The target is a LiaF domain-containing protein from Nonomuraea.

Target sequence: MSASRRPAAIERQVIHSKFSKVVRKGRWVASRHTALSAWFGALIIDLSDAVLPGREISIHADAMFSKVIVRVPENAQVVDEGSSLFGKRNVTAGSTGDGPLIRVLGTSRFSKVIVTRGKDDWNLH

Starting nanobody: DVQLQESGGGLVQAGGSLRLSCAASGSGDKIYMAGWWRQAPGKEREFVARIDDDGDSALADSVKGRFTISIDSAENTLALQMNRLKPEDTAVYYCFAIIDGAYWGQGTQVTVSS

Structure prediction before any mutation:
């Protein structure tokens, strides 16, 4: 019996928030490449307890008039390659050393994109 | 169900000021992002201003320096202070808010006479 690929080896996943609030948290299974698509919505993704498919994942966030929040593990290395038009990006870049590499990409317009570490109690109560 | 109620519209002479307000009711969630859009007769609805719950804001180029957007997160209200109004600002102004979903107000008329 050959070793199986990872269970639910989802190479690509899309999470939409259209005119809504979408929250993903807990021990959910993250994909290697996740596209976040927010259109007049709120989209909150917590990766701190998620099952990660490897040592490197990408989050491609495209947003229009939206709030996007991504929480990463405290030890993650974050590389911000995204851009913003008429909005703001508060992305915690850098690394504590040995955590997963998380690339954040995509374009946001009229939006606020936050990538933060660890356990902030501000948005999950 | 969540409702947005605009107030503060009306008729004003060019160069004057108005303050629009928008109050959200019917939900325990906070406003994550909100804004104002406007629609003049025969035109598409256009962006005016946005603000998020952290107070970060952006305004359309046509209103920068004249309009100010603000949010009171404790009251779940937002406001648009409109100064130095021009006839081309005449439109129905709609507030929009992202809470546990996305909501539009029914609109308030602003008419700027020359």
């Amino acid at each position: 019996m050959s070793a199986s690929r990872r269970p639910a080896a989802i190479e690509r996943q899309v999470i939409h928030s259209k005119f809504s609030k979408v929250v993903r948290k807990g021990r959910w299974v993250a994909s290697r490449h996740t596209a976040l698509s927010a259109w007049f919505g709120a989209l909150i993704i917590d990766l701190s307890d998620a099952v990660l498919p490897g040592r490197e994942i990408s989050i491609h966030a495209d947003a229009m008039f939206s709030k996007v929040i991504v929480r990463v593990p405290e030890n993650a290395q974050v590389v911000d390659e995204g851009s913003s038009l008429f909005g703001k990006r508060n992305v915690t870049a850098g690394s504590t050393g040995d955590g997963p590499l998380i690339r954040v990409l995509g374009t946001s317009r009229f939006s606020k994109v936050i990538v933060t570490r660890g356990k902030d109690d501000w948005n999950l109560h | 169900d969540v409702q947005l109620q605009e107030s503060g519209g009306g008729l004003v002479q060019a160069g004057g000021s108005l303050r629009l307000s928008c109050a959200a009711s019917g939900s325990g969630d906070k406003i994550y992002m909100a804004g104002w859009w406007r629609q003049a007769p025969g035109k598409e609805r256009e962006f005016v201003a946005r603000i998020d719950d952290d107070g970060d804001s952006a305004l359309a180029d046509s209103v920068k320096g004249r309009f100010t957007i603000s949010i009171d997160s404790a009251e779940n209200t937002l406001a648009l202070q409109m100064n130095r109004l021009k006839p081309e600002d005449t439109a129905v102004y709609y507030c929009f808010a992202i809470i546990d979903g996305a909501y539009w107000g029914q609109g308030t008329q602003v008419t700027v006479s020359s």

All structures and binding outcomes described here were computed rather than measured.

## Variant 1: Phe96Thr

Phe96Thr, in the binder's CDR3 (numbering runs sequentially along each chain), outperformed the starting design in silico and became the parent sequence. The phenylalanine had rested against the target's Phe40 and Phe65. Threonine kept only Phe65, but binder Trp104 now reached Phe40, suggesting that the smaller residue let its neighbors settle closer.

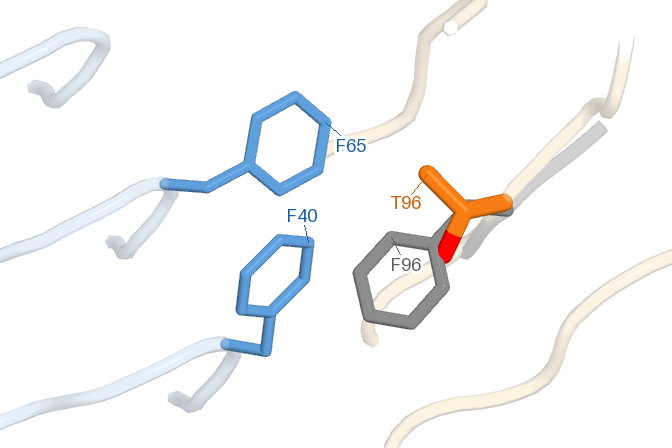
Phe96Thr with the old side chain in gray, the new one in orange, and target Phe40 and Phe65 in blue. Here and below, any dashes link polar atoms that lie close in one sampled model; some don't hold up in repeat predictions, and the text doesn't count them.

## Variant 2: Gly35Ile and Ala58Val

Gly35Ile in CDR1 and Ala58Val in CDR2 were together superior by the score, and both were carried forward. The original residues had hardly reached the target. Ile35 now met its Phe40 and Phe65, and Val58 its Phe86. Filling space beside these rings probably outweighed the packing lost elsewhere, though neither replacement can be credited alone.

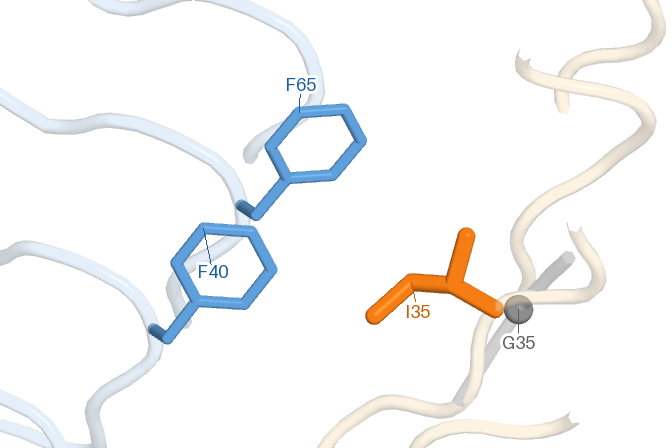
Gly35Ile beside target Phe40 and Phe65.

## Variant 3: Met33Tyr

The CDR1 replacement Met33Tyr underperformed in silico and was dropped. Tyrosine retained methionine's contacts with target Phe65, Ser66 and Ser111, reached Lys67, and hydrogen-bonded to the target backbone. However, binder Tyr32 and Arg50 lost their packing against target Lys67 and Phe110, respectively. The ring may have gained its contacts at its neighbors' expense.

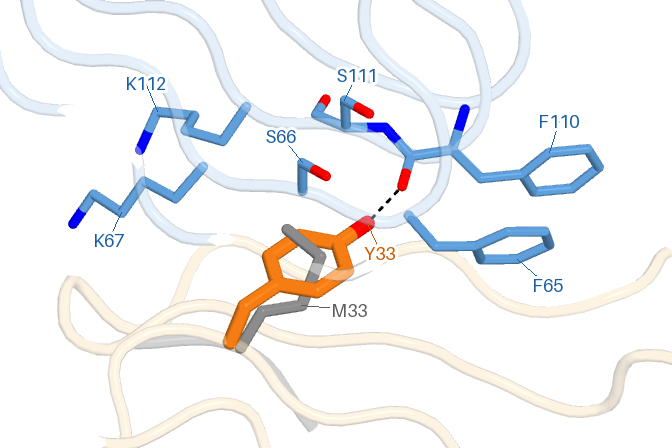
Met33Tyr among target Phe65, Ser66, Lys67, Phe110 and Ser111.

## Variant 4: Ile98Val and Asp100Arg

With Ile98Val and Asp100Arg in CDR3, the design was expected to be a far weaker binder. Ile98 had lain against target Phe40 and Gly41, while Asp100 shared a backbone hydrogen bond with target Lys21. The variant could not be placed reliably, so reduced packing and repulsion between arginine and lysine remain only possibilities.

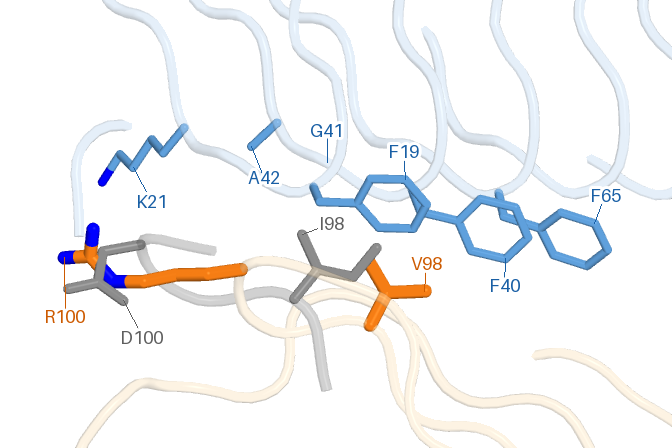
Ile98Val and Asp100Arg with target Lys21, Phe40 and Gly41.

## Variant 5: Lys30Phe and Ile99Tyr

Combining Lys30Phe in CDR1 with Ile99Tyr in CDR3 was far inferior by the score. Lys30 had only grazed target Leu124, and Ile99 target Lys21 and Ala42. No dependable binding arrangement emerged, and those faint contacts do not explain the loss.

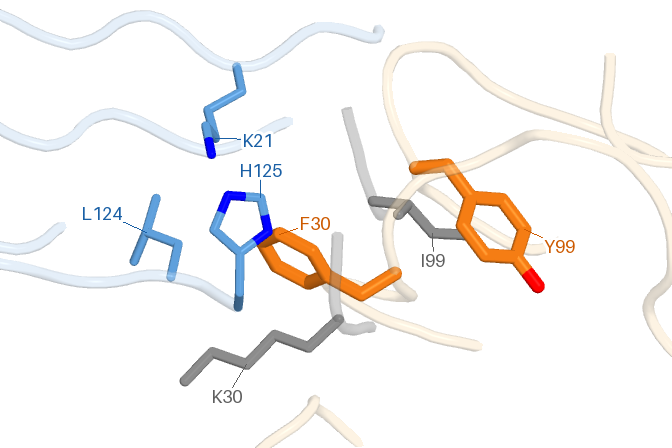
Lys30Phe and Ile99Tyr with target Lys21, Leu124 and His125.

## Variant 6: Tyr32Glu

Tyr32Glu, in CDR1, underperformed by a wide margin in silico. Tyrosine had hydrogen-bonded to target Lys21 and nestled against Lys21, Ala42, Ile44 and Lys67. Glutamate held only Lys67, forming a salt bridge, while binder Asp29, Asp52 and Asp54 each lost one. A complementary charge apparently could not substitute for the ring's broad contact.

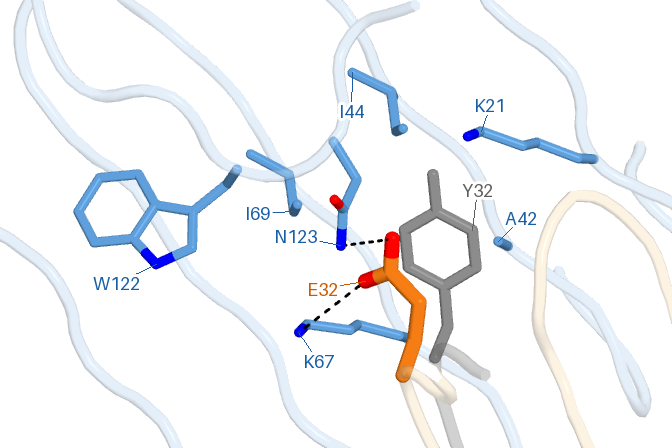
Tyr32Glu facing target Lys21, Ala42, Ile44 and Lys67.

## Variant 7: Asp54Gly

Asp54Gly in CDR2 was about level by the score, and the parent sequence stayed. Glycine gave up salt bridges to target Lys67 and Lys112. These may have been dispensable because binder Asp52, Asp53 and Asp56 also served those lysines.

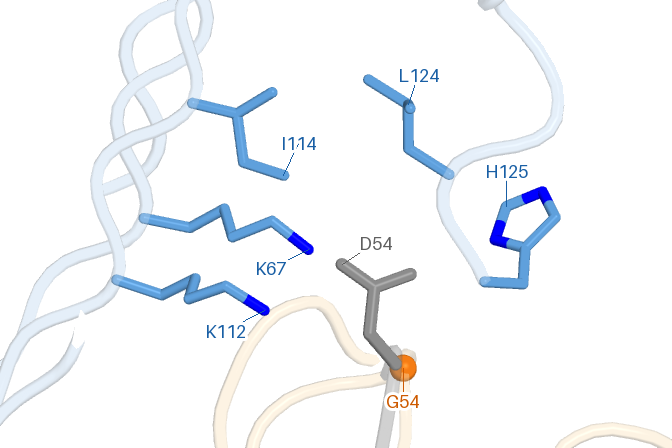
Asp54Gly near target Lys67, Lys112 and His125.

## Variant 8: Asp100Ser and Ala102Ser

The CDR3 pair Asp100Ser and Ala102Ser was expected to make a much weaker binder. Both serines preserved the backbone hydrogen bonds, to target Lys21 and Phe19 respectively. Elsewhere, binder Asp52 lost its salt bridge to target Lys67, and binder Trp104 its contact with target Phe40. The local contacts do not account for so large a drop.

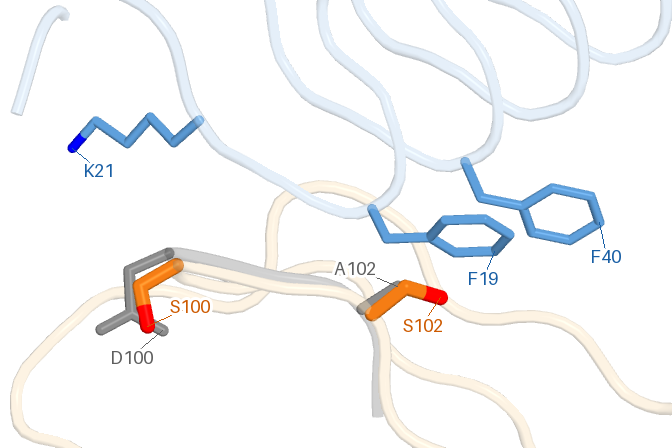
Asp100Ser and Ala102Ser alongside target Phe19, Lys21 and Phe40.

## Variant 9: Tyr32Leu and Asp52Glu

Tyr32Leu in CDR1 with Asp52Glu in CDR2 greatly underperformed in silico. Leucine merely brushed the surface that tyrosine had covered and could not supply its hydrogen bond. Glu52 kept aspartate's charge yet lost the salt bridges to target Lys67 and Lys112. Side-chain length may matter there, although the two effects cannot be separated.

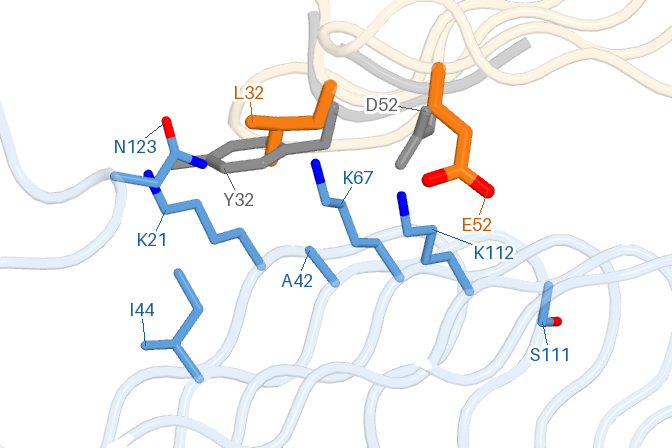
Tyr32Leu and Asp52Glu with target Lys21, Ala42, Lys67 and Lys112.

## Variant 10: Thr96Phe

Thr96Phe restored the original CDR3 residue and was far inferior by the score. The ring engaged target Phe40, which threonine only skimmed, but binder Tyr32 lost its hydrogen bond to target Lys21, and binder Asp29 its salt bridge. As in the first variant, bulk here seemed to hinder the fit elsewhere.

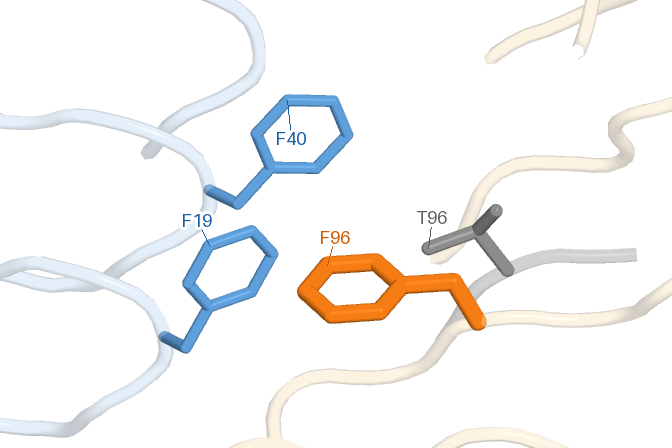
Thr96Phe beside target Phe19 and Phe40.

## Variant 11: Tyr32Trp and Ile98Tyr

A far weaker binder was expected from Tyr32Trp in CDR1 plus Ile98Tyr in CDR3. The old residues had fitted against the target around Lys21 and Phe40, respectively. Larger rings may have crowded those sites, but the modelled complex was too uncertain to tell.

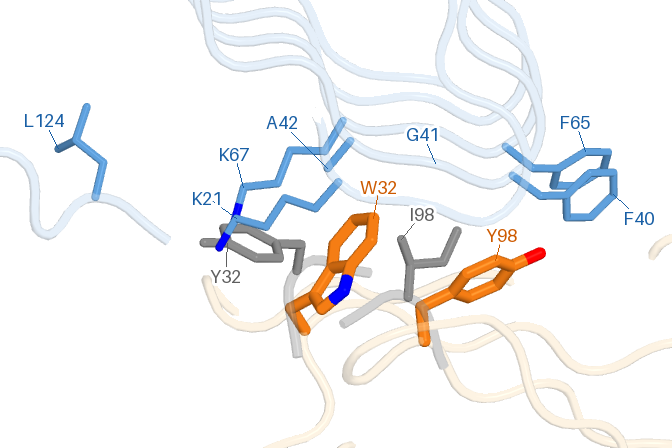
Tyr32Trp and Ile98Tyr with target Lys21, Phe40, Gly41 and Lys67.

## Variant 12: Arg50Ile

Arg50Ile, in CDR2, outperformed the parent sequence in silico and was kept. Arginine had leaned on target Phe110 and hydrogen-bonded to the backbone of Phe110 and Ser111. Isoleucine surrendered those bonds but touched both Phe65 and Phe110. A compact hydrocarbon plausibly suited this aromatic patch, and removing a positive charge near the target's lysines may also have helped.

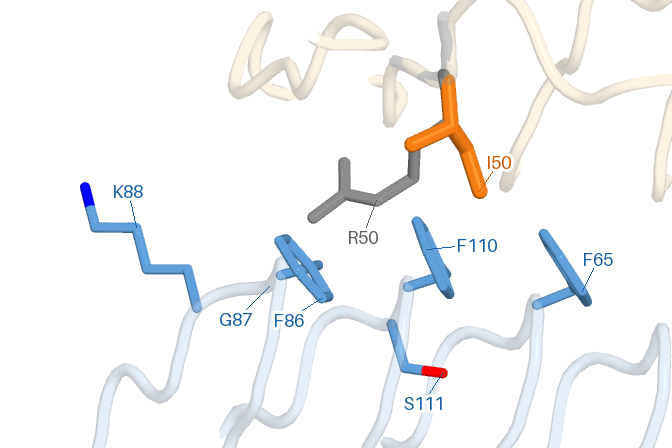
Arg50Ile among target Phe65, Phe86, Phe110 and Ser111.

## Variant 13: Lys30Met

Lys30Met in CDR1 performed much like the new parent sequence in silico and was not adopted. Lysine had no stable partner, whereas methionine reached target His125. This contact with the very end of the target chain apparently added little.

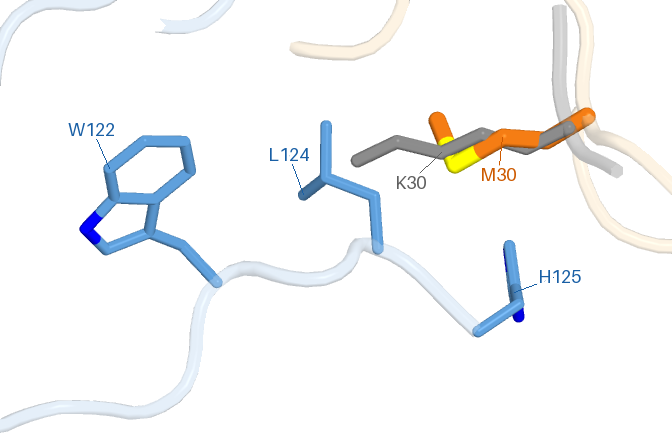
Lys30Met near target Trp122, Leu124 and His125.

## Variant 14: Gly101Leu

By the score, Gly101Leu in CDR3 was far inferior. Like glycine, leucine made only glancing contact with target Phe19 and Ser20. Other contacts shifted, however, and binder Asp29 and Tyr32 lost their polar links to target Lys21. The loop may need glycine's small size or backbone flexibility.

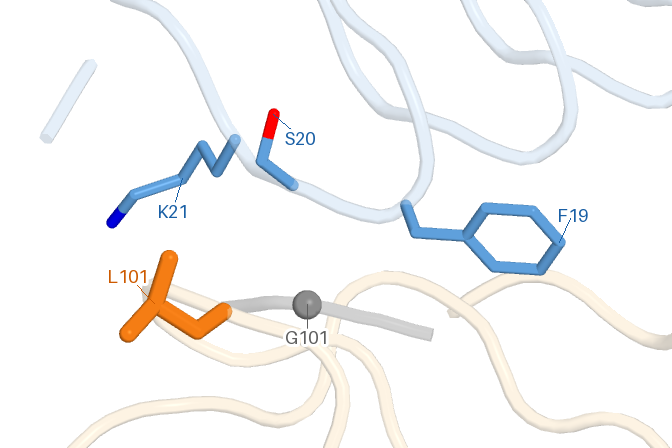
Gly101Leu beside target Phe19, Ser20 and Lys21.

## Variant 15: Asp29Ser

Asp29Ser in CDR1 was expected to bind about as well as the parent sequence, which was retained. Serine lost aspartate's packing and salt bridge with target Lys21. That bridge had also vanished in several poor variants, but this result suggests its loss alone did not explain them.

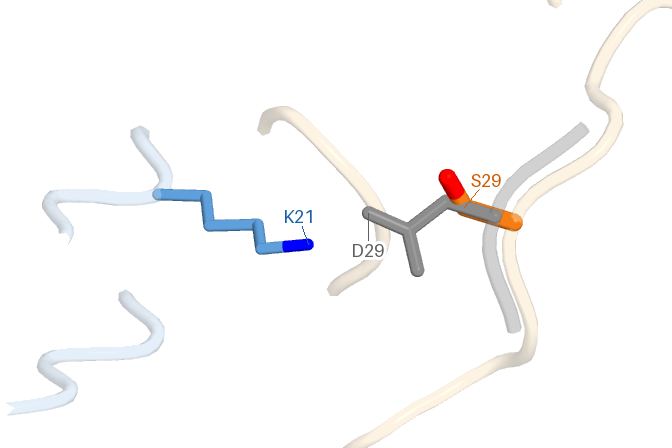
Asp29Ser with target Lys21.

## Variant 16: Tyr32Ala

Tyr32Ala in CDR1 underperformed heavily in silico. Alanine lost the hydrogen bond to target Lys21 and nearly all of the ring's packing, leaving a faint touch on Lys67. Binder Ile35 also parted from target Phe40, consistent with the tyrosine helping to position the wider interface.

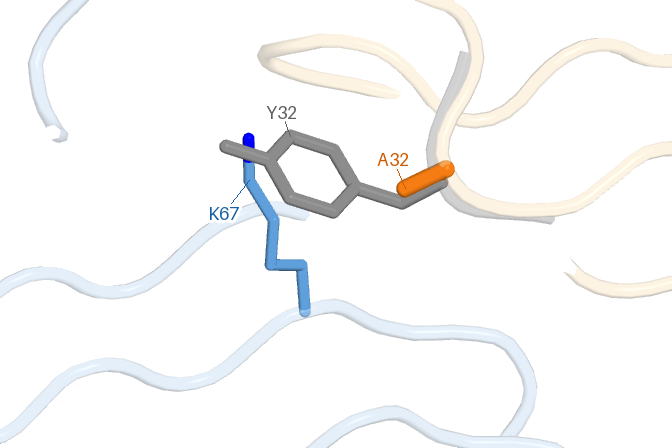
Tyr32Ala near target Lys67, with the old binder overlaid on the new pose.

## Variant 17: Asp100Thr

Asp100Thr in CDR3 was roughly equal by the score and was not carried forward. The hydrogen bond to target Lys21 persisted. Because it joined backbone to backbone, it probably did not require an acidic side chain.

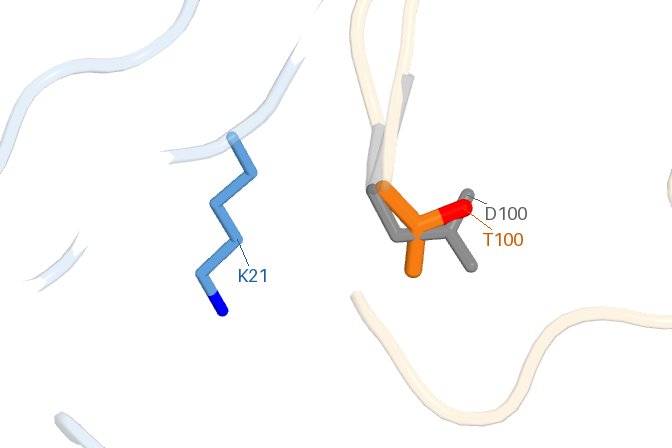
Asp100Thr with target Lys21.

## What the predictions favor

The best design was variant 12, carrying Gly35Ile, Arg50Ile, Ala58Val and Phe96Thr. It was expected to be a far stronger binder than the starting nanobody, and its interface was modelled with confidence.

Final sequence: DVQLQESGGGLVQAGGSLRLSCAASGSGDKIYMAIWWRQAPGKEREFVAIIDDDGDSVLADSVKGRFTISIDSAENTLALQMNRLKPEDTAVYYCTAIIDGAYWGQGTQVTVSS

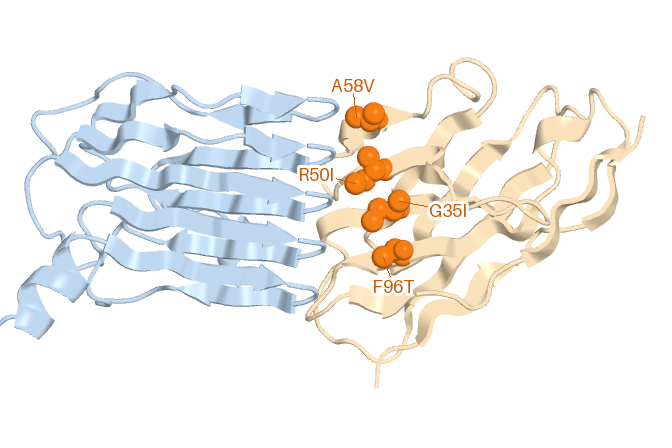
The final complex, with the target in pale blue, the binder in pale orange and the changed side chains as orange spheres.

The predictions favor branched hydrophobic side chains at binder positions 35, 50 and 58, facing the target's Phe40, Phe65, Phe86 and Phe110, although 35 and 58 were only tested together. Binder Trp37, Phe47, Ile98 and Trp104 completed this nonpolar surface, with threonine preferred over phenylalanine at 96. They also favor tyrosine at 32, which combined broad packing with a hydrogen bond. Every variant that replaced it fared far worse.

Aspartates at binder positions 52, 53, 54 and 56 matched the target's Lys67, Lys88 and Lys112, while the CDR3 backbone at 100 and 102 bonded to target Lys21 and Phe19. Binder Asp29, Asp54 and Asp100 each tolerated a neutral replacement.

The predictions argue against extra bulk at 33, 96 and 101 and, less certainly because they came in pairs, against the replacements tried at 52, 98, 99 and 102. Above all, they discourage gaining a local contact at the cost of Tyr32's fit.